User: My starting design is a nanobody against an HTH gntR-type domain-containing protein from Actinomycetes.

Target sequence: MNFQPDAEIDHEGPVTPYQQLAGILRARIKRGDWQPNRAISSETQLVQQYGLARTTVRRAIAVLVEEGLVFTVPQRGTYVAPQPEGSDGE

Starting nanobody: QVQLQQSGGGLVQAGGSLRLSCAASGRTDRILVMGWFRQAPGKEREFVGGIYYIWDKITYADSVRGRFTISRDDAKATVYLQMNSLKPEDTAVYYCATSPVNTQDLGRLDYLIWGQGTQVTVSS

The two are predicted to dock like this:
Amino acid sequence: MNFQPDAEIDHEGPVTPYQQLAGILRARIKRGDWQPNRAISSETQLVQQYGLARTTVRRAIAVLVEEGLVFTVPQRGTYVAPQPEGSDGE
Amino acid sequence: QVQLQQSGGGLVQAGGSLRLSCAASGRTDRILVMGWFRQAPGKEREFVGGIYYIWDKITYADSVRGRFTISRDDAKATVYLQMNSLKPEDTAVYYCATSPVNTQDLGRLDYLIWGQGTQVTVSS
């Protein structure tokens, strides 16, 4: 199951909508739809874009938080993880 | 599941070049980082270099900077290690490794998935 950044949610298949959304958002981050240390779409925007319940959107975001891909800031949103400062040997 | 298949090692004279390949298969959408490591006999495994996919950023260990180049072919889910100006000290088994968990330090991550290893031998 390799999700594309422009995929739509399949409500009829065996993969749950929150797993699909997590995969889609991961692909969008890898594509550069949101830059490091910048907010991704809000929960409200994701609900509207994908037609999913807010709790489903929150579960998908929680997967990305566990992966270290994003972090949440209370009352501000969900942000793409910042890239390392002072990386060796560029 | 993700699997890593390595290729490209061998024997080369000092000053020569080799290109190693690490082809990923399976849930390649879950790959967030790729690291290259090497281990010489009797030595601890050391970080050589790697890629952060979400930042499209490549980093190298000091010992290989300027001589080794990492590149990727996303259509083939493959990462390459081009090794130039090889020295006898580069002799080792080389491994690629990956993780579905991101990191701030590619050299210190506990990687979950490892390639099978490829011997590189540099004769003087």

How does it sit on the target?

Advisor: Every structure and binding effect here is computed, with nothing measured. Numbering runs sequentially along each chain, without an antibody scheme.

In the binder's CDR1, Thr28 and Asp29 make backbone hydrogen bonds to target Asn2, and Asp29 and Ile31 do the same to target Lys30. Binder Asp29 forms a salt bridge with target Arg26, and binder Arg30 forms one with target Glu67. Binder Leu32 rests against target Arg26 and Leu69.

In CDR2, Ile54 meets target Ile29 and Leu69, Trp55 spreads across target Pro36 and Ala81 through Pro84, and Tyr52 and Lys57 reach target Pro84. In CDR3, Asn102 engages target Glu67 and Gly68, while Gln104 engages target Pro82 and Pro84.

User: Take this as the parent sequence, to be replaced whenever a candidate does better. Can you tell me whether arginine in place of Ile54, together with lysine in place of Gly26, improves the binder's affinity?

Advisor: No, predicted affinity drops sharply. In the parent sequence, Gly26 only grazes target Asn2, while Ile54 sits on the hydrophobic target pair Ile29 and Leu69. The candidate has no reliable placement. Burying a charge against that pair is plausibly costly, but either substitution could be responsible.

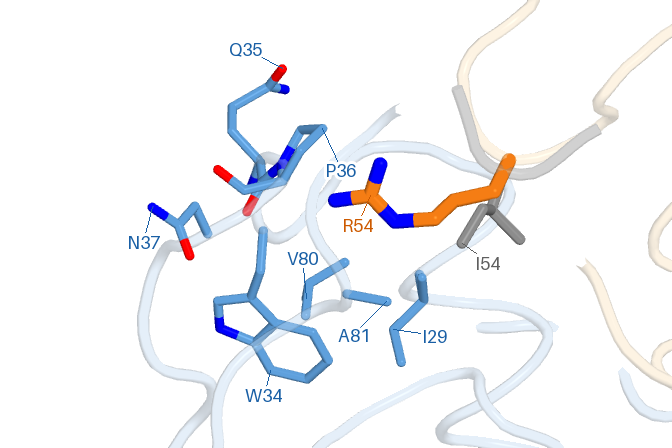
Arginine in place of binder Ile54, overlaid on the parent pose near target Ile29, Pro36 and Ala81, with the old side chain gray, the new one orange and target residues blue. Here and below, any dashes link polar atoms that lie close in one sampled model; the discussion ignores those that don't recur across predictions.

User: Should I prioritize asparagine in place of Thr103 when choosing which binders to make?

Advisor: No, deprioritize it; predicted binding falls. Binder Thr103 has no persistent target contact, and the candidate's pose is uncertain, so contacts do not explain the loss. The branched threonine may help shape CDR3 between its two contacting neighbors.

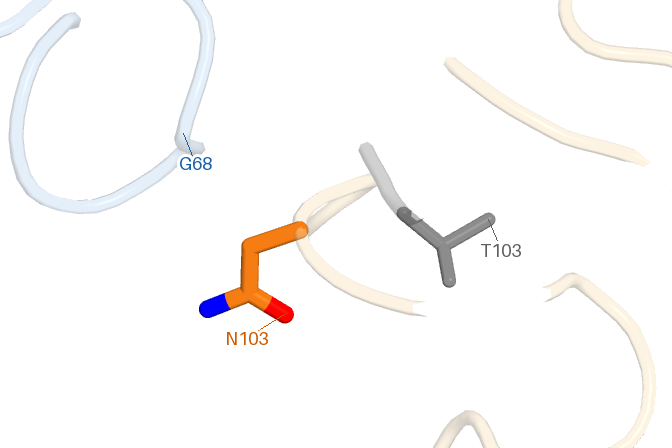
Asparagine in place of binder Thr103, with target Gly68.

User: How does the candidate with phenylalanine in place of Gln104 stack up against the parent sequence?

Advisor: Behind it on predicted binding. Binder Gln104 hydrogen-bonds to the backbone of target Pro82 and leans on Pro84. A phenyl ring cannot supply that bond, which may be the cost, though the new pose is too uncertain to read.

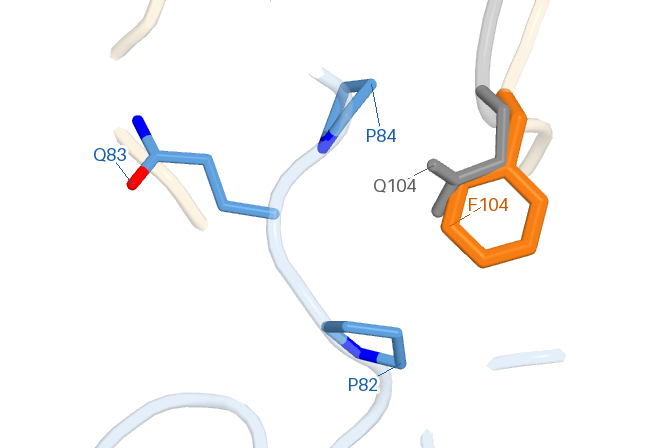
Phenylalanine in place of binder Gln104, with target Pro82, Gln83 and Pro84.

User: Would aspartate in place of the binder's Arg30 disrupt binding?

Advisor: Yes, binding is predicted to weaken. Arg30 pairs with target Glu67 while lying near the like charge of target Arg26. The shorter, negative aspartate holds on to neither. Binder Asp29 and Lys57 gain contacts with target Met1 and Ser87, respectively, but the lost salt bridge seems to outweigh both these and any relief from repulsion.

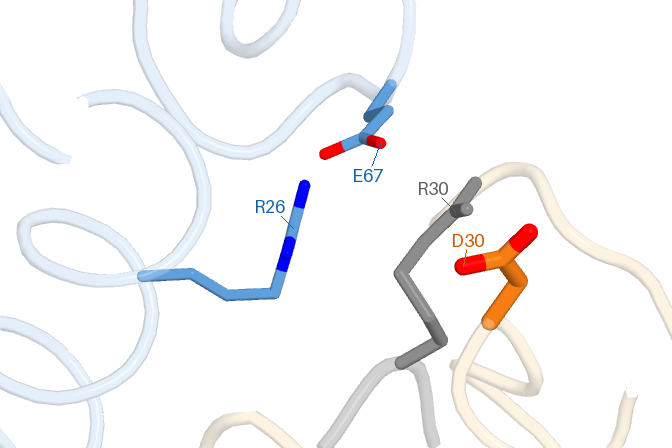
Aspartate in place of binder Arg30, with target Arg26 and Glu67.

User: Does asparagine in place of Lys57 improve the binder's affinity?

Advisor: No, computed affinity drops. Lysine hydrogen-bonds to the backbone of target Pro84, whereas asparagine bonds to and rests against target Ser87. That looks like a poor exchange, perhaps because lysine's reach secures the stretch that binder Tyr52 and Trp55 also hold.

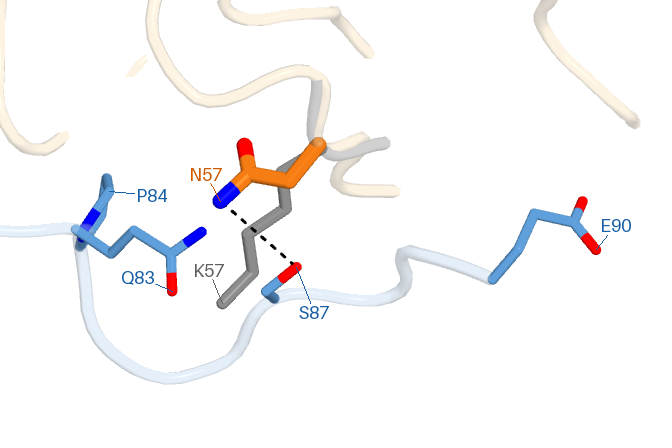
Asparagine in place of binder Lys57, with target Gln83, Pro84, Ser87 and Glu90.

User: Should a binder with tyrosine in place of Ile54 be a priority?

Advisor: No, expected binding falls steeply. Isoleucine fits against target Ile29 and Leu69, and with tyrosine no dependable pose emerges. Since the candidate with arginine here also fares badly, I infer that this patch suits a compact hydrophobic side chain over a longer one with a polar end.

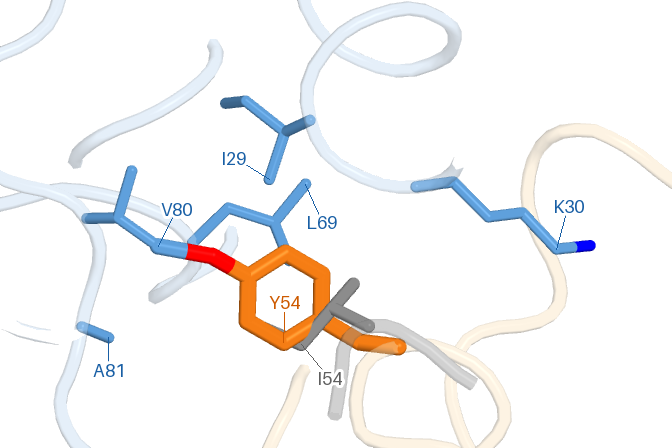
Tyrosine in place of binder Ile54, with target Ile29, Lys30 and Leu69.

User: How does glutamine in place of binder Arg27 compare with the parent sequence?

Advisor: It comes out ahead on predicted binding, and this candidate becomes the parent sequence. Both residues merely brush target Met1 and Asn2, so the contacts offer no explanation. Removing a positive charge near the target's amino terminus and Arg26 might ease repulsion.

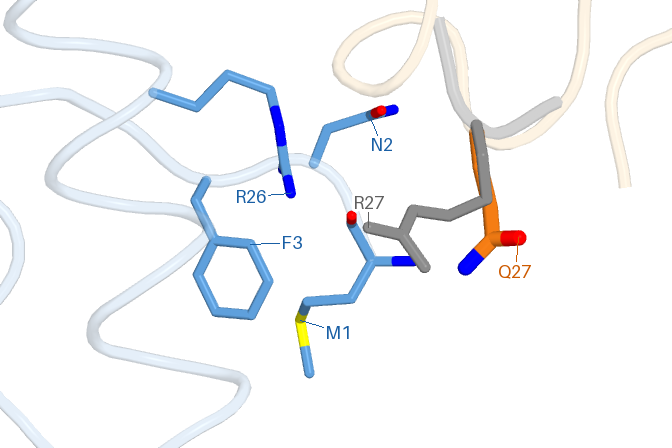
Glutamine in place of binder Arg27, with target Met1, Asn2, Phe3 and Arg26.

User: Would valine in place of binder Leu32 disrupt binding?

Advisor: No, it enhances modelled binding, and Val32 joins Gln27 in the parent sequence. Leucine presses on target Arg26 and Leu69; valine, one carbon smaller, keeps only Leu69. Binder Asn102 now reaches that same target leucine. The smaller side chain may let CDR1 and CDR3 settle around it together.

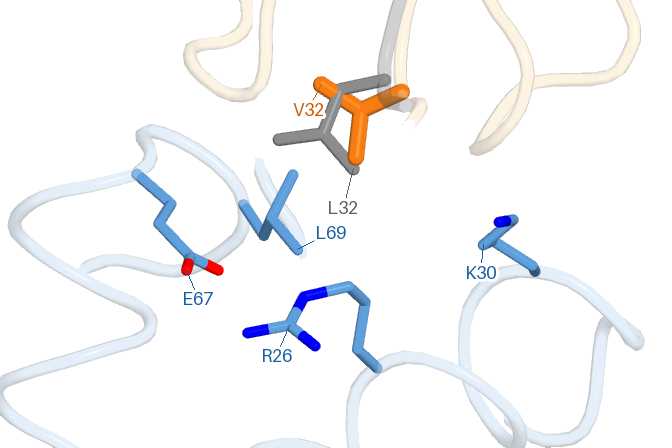
Valine in place of binder Leu32, with target Arg26, Lys30, Glu67 and Leu69.

User: Can you tell me whether tyrosine in place of Pro100, plus asparagine in place of Asp105, improves the binder's affinity?

Advisor: Yes, predicted affinity improves, and both substitutions enter the parent sequence. The contacts leave the gain unexplained. Binder position 100 only skims target Glu67 before and after, position 105 has no lasting contact either way, and a backbone hydrogen bond from binder Tyr60 to target Asp88 disappears. Replacing proline could relax CDR3, or shedding a negative charge could help near an acidic surface, but neither substitution can be credited alone.

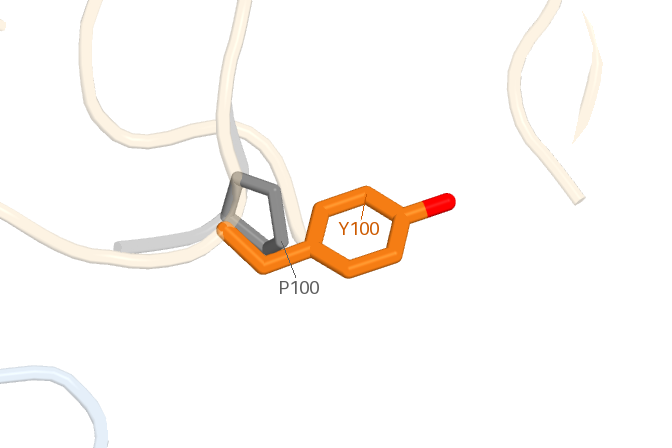
Tyrosine in place of binder Pro100, with no target residue near enough to draw.

User: On this parent sequence, should I prioritize phenylalanine in place of Gln104?

Advisor: No, predicted binding falls a long way. Glutamine's hold on target Pro82 and Pro84 gives way to packing and a backbone hydrogen bond with Glu90, the target's last residue. Binder Phe47 also meets that glutamate, while binder Tyr52 leaves target Pro84. A probably mobile chain end seems a poor replacement for the proline-rich stretch.

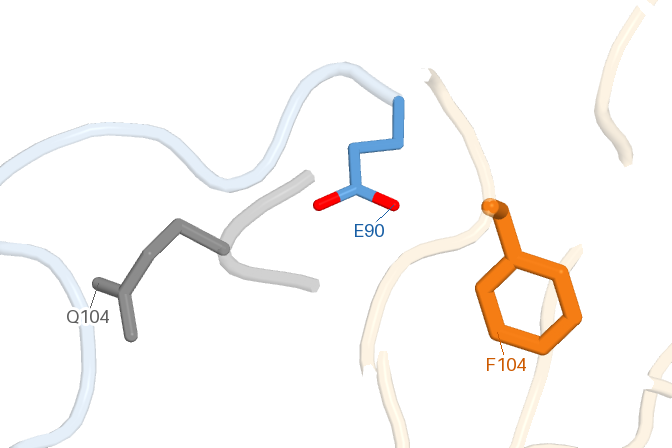
Phenylalanine in place of binder Gln104, with the earlier binder overlaid on the new pose beside target Glu90.

User: How does leucine back in place of Val32 stack up against the parent sequence?

Advisor: Far behind it on computed binding. Leucine touches target Arg26 and Glu67 as well as Leu69, yet binder Asn102 loses its hydrogen bond to the target's Gly68 backbone and its contact with Leu69. This supports the idea that extra bulk in CDR1 crowds CDR3 away: a residue can touch more of the target while the whole interface suffers.

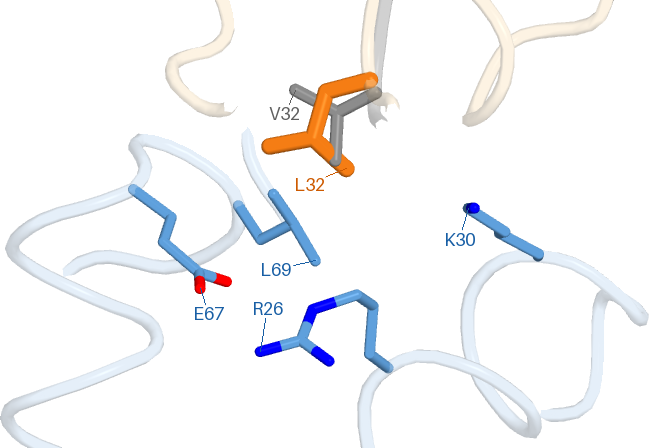
Leucine in place of binder Val32, with target Arg26, Lys30, Glu67 and Leu69.

User: Would phenylalanine in place of binder Gln104, combined with aspartate in place of Asn105, disrupt binding?

Advisor: Yes, the prediction is weaker binding. Phenylalanine stays against target Pro84 but lacks glutamine's hydrogen bond to the Pro82 backbone. Binder position 105 makes no consistent contact as either residue. The missing bond is a likely contributor, although the restored charge may matter too.

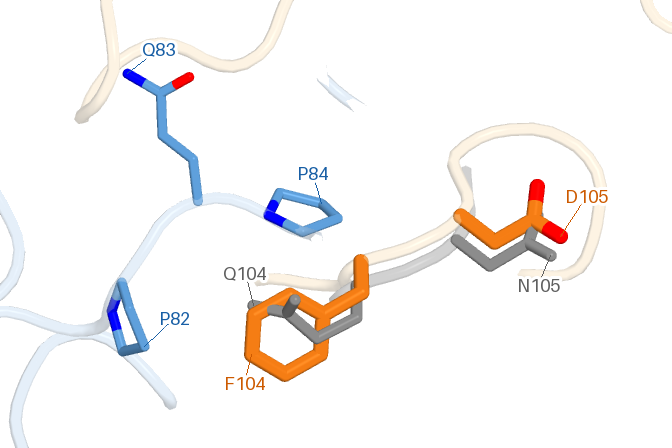
Phenylalanine in place of binder Gln104 and aspartate in place of Asn105, with target Pro82, Gln83 and Pro84.

User: Does the binder's affinity improve with valine in place of Asp29 and threonine in place of Tyr52?

Advisor: No, expected affinity drops greatly, and the candidate cannot be placed with confidence. Valine cannot reproduce aspartate's salt bridge to target Arg26, and might disturb the backbone bonds to target Asn2 and Lys30. Threonine lacks the broad ring that tyrosine offers target Pro84. How the loss divides between them is unknown.

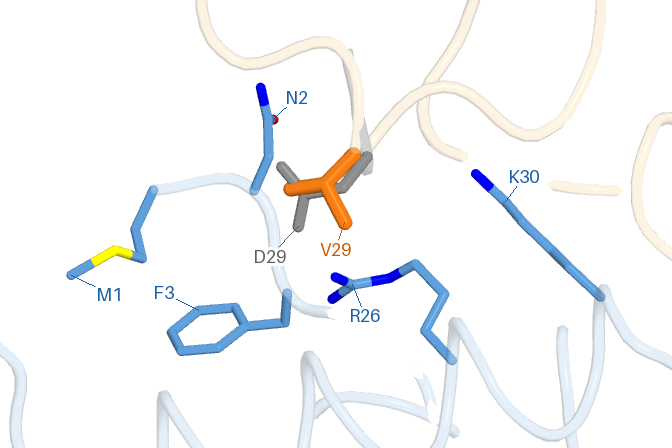
Valine in place of binder Asp29, overlaid on the parent pose near target Asn2, Arg26 and Lys30.

User: Is lysine in place of binder Asn102 worth prioritizing?

Advisor: No, modelled binding falls heavily. Asn102 pairs backbone to backbone with target Glu67, hydrogen-bonds to the target's Gly68 backbone, and nestles against Gly68 and Leu69. Lysine yields no trustworthy pose. Although the nearby glutamate might seem to invite a positive charge, so close an approach to the backbone probably suits a short, neutral amide better.

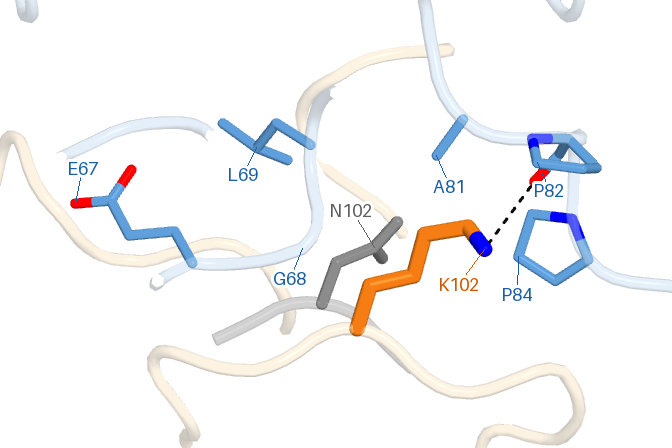
Lysine in place of binder Asn102, with target Glu67, Gly68 and Leu69.

User: Where does a candidate with proline in place of Ile31 and isoleucine in place of Gln104 stand against the parent sequence?

Advisor: Far behind in predicted binding, with its position on the target unresolved. Binder Ile31 makes a backbone hydrogen bond to target Lys30, and proline's ring could distort that backbone. Isoleucine at 104 has no amide to bond with target Pro82. Either change, or both, could account for the result.

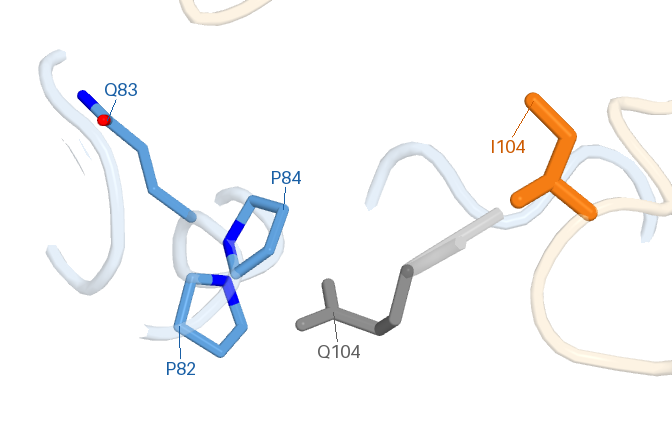
Isoleucine in place of binder Gln104, overlaid on the parent pose near target Pro82, Gln83 and Pro84.

User: Would leucine in place of binder Gly26 disrupt binding?

Advisor: Yes, severe disruption is predicted. Glycine hardly meets target Asn2, and leucine finds no stable partner. The larger changes lie further along CDR1: Thr28 loses its backbone hydrogen bond to target Asn2, and Asp29 and Ile31 lose theirs to target Lys30, which binder Ile54 now touches. Glycine may permit a backbone turn that lines up the loop, which would also fit the poor result for the candidate carrying lysine here.

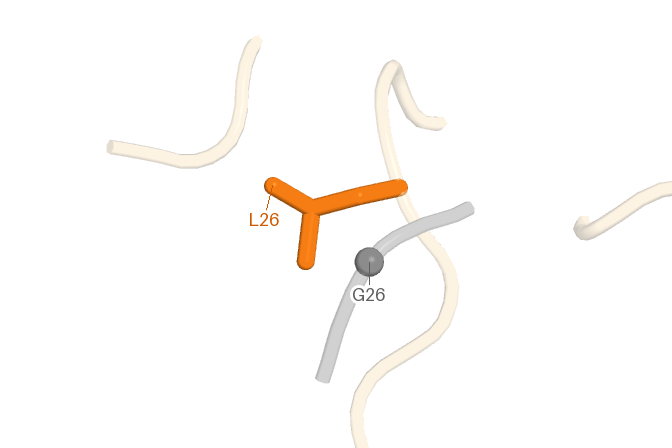
Leucine in place of binder Gly26, with no target residue close enough to show.

User: Can you tell me whether leucine in place of Val32 and phenylalanine in place of Gln104 together improve the binder's affinity?

Advisor: No, predicted affinity drops sharply, and the binder shifts on the target. Leucine touches target Glu67 in addition to Leu69, while phenylalanine keeps neither of glutamine's contacts. Binder Thr28 and Asp29 lose their backbone bonds to target Asn2, and the salt bridge to target Arg26 breaks. New links form from binder Asp29 to target Met1 and from binder Tyr53 and Asp56 to target Lys30, but apparently do not compensate.

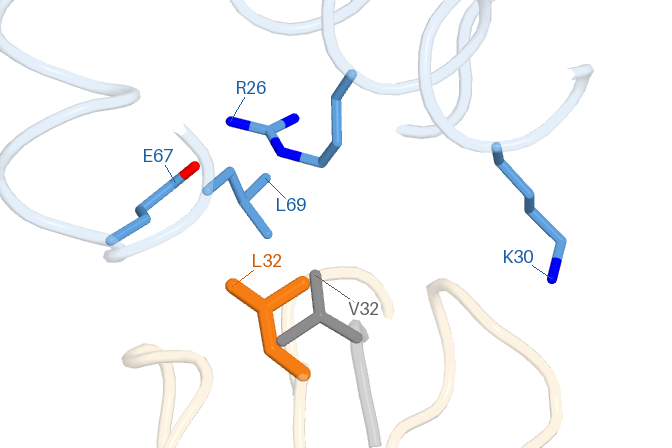
Leucine in place of binder Val32 in the doubly substituted candidate, with target Arg26, Lys30, Glu67 and Leu69.

User: Which design is best overall, and what does this target want from a binder?

Advisor: The best carries glutamine in place of Arg27, valine in place of Leu32, tyrosine in place of Pro100 and asparagine in place of Asp105. It is predicted to bind far better than the starting design, with moderate confidence in its modelled interface.

Final nanobody: QVQLQQSGGGLVQAGGSLRLSCAASGQTDRIVVMGWFRQAPGKEREFVGGIYYIWDKITYADSVRGRFTISRDDAKATVYLQMNSLKPEDTAVYYCATSYVNTQNLGRLDYLIWGQGTQVTVSS

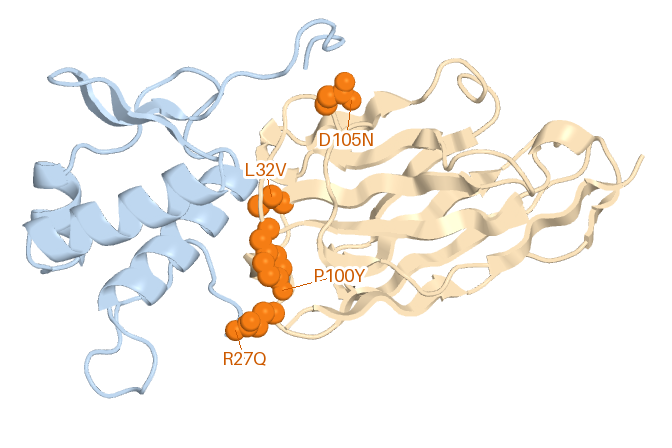
The whole final complex, with the target pale blue, the binder pale orange and the side chains that differ from the start as orange spheres.

The predictions favor a CDR1 whose backbone lies along target Asn2 and Lys30, with binder Asp29 and Arg30 supplying opposite charges to target Arg26 and Glu67. In that loop they prefer glycine at 26, glutamine over arginine at 27, and the smaller valine over leucine at 32.

In CDR2, they favor compact, hydrophobic Ile54 against target Ile29 and Leu69, and lysine over asparagine at 57. The binder's aromatic Tyr52 and Trp55 cover target prolines, although no candidate isolates their contributions. In CDR3, they favor the neutral amides Asn102 and Gln104, which hydrogen-bond to the target backbone, along with Tyr100 and Asn105 as a pair.

They argue against extra bulk at binder positions 26, 32 and 54, aspartate at 30, lysine at 102, asparagine at 103 and phenylalanine at 104. Overall, they favor keeping a close fit around target Leu69 and the hydrogen bonds on either side of it over gaining contacts at the target's chain ends.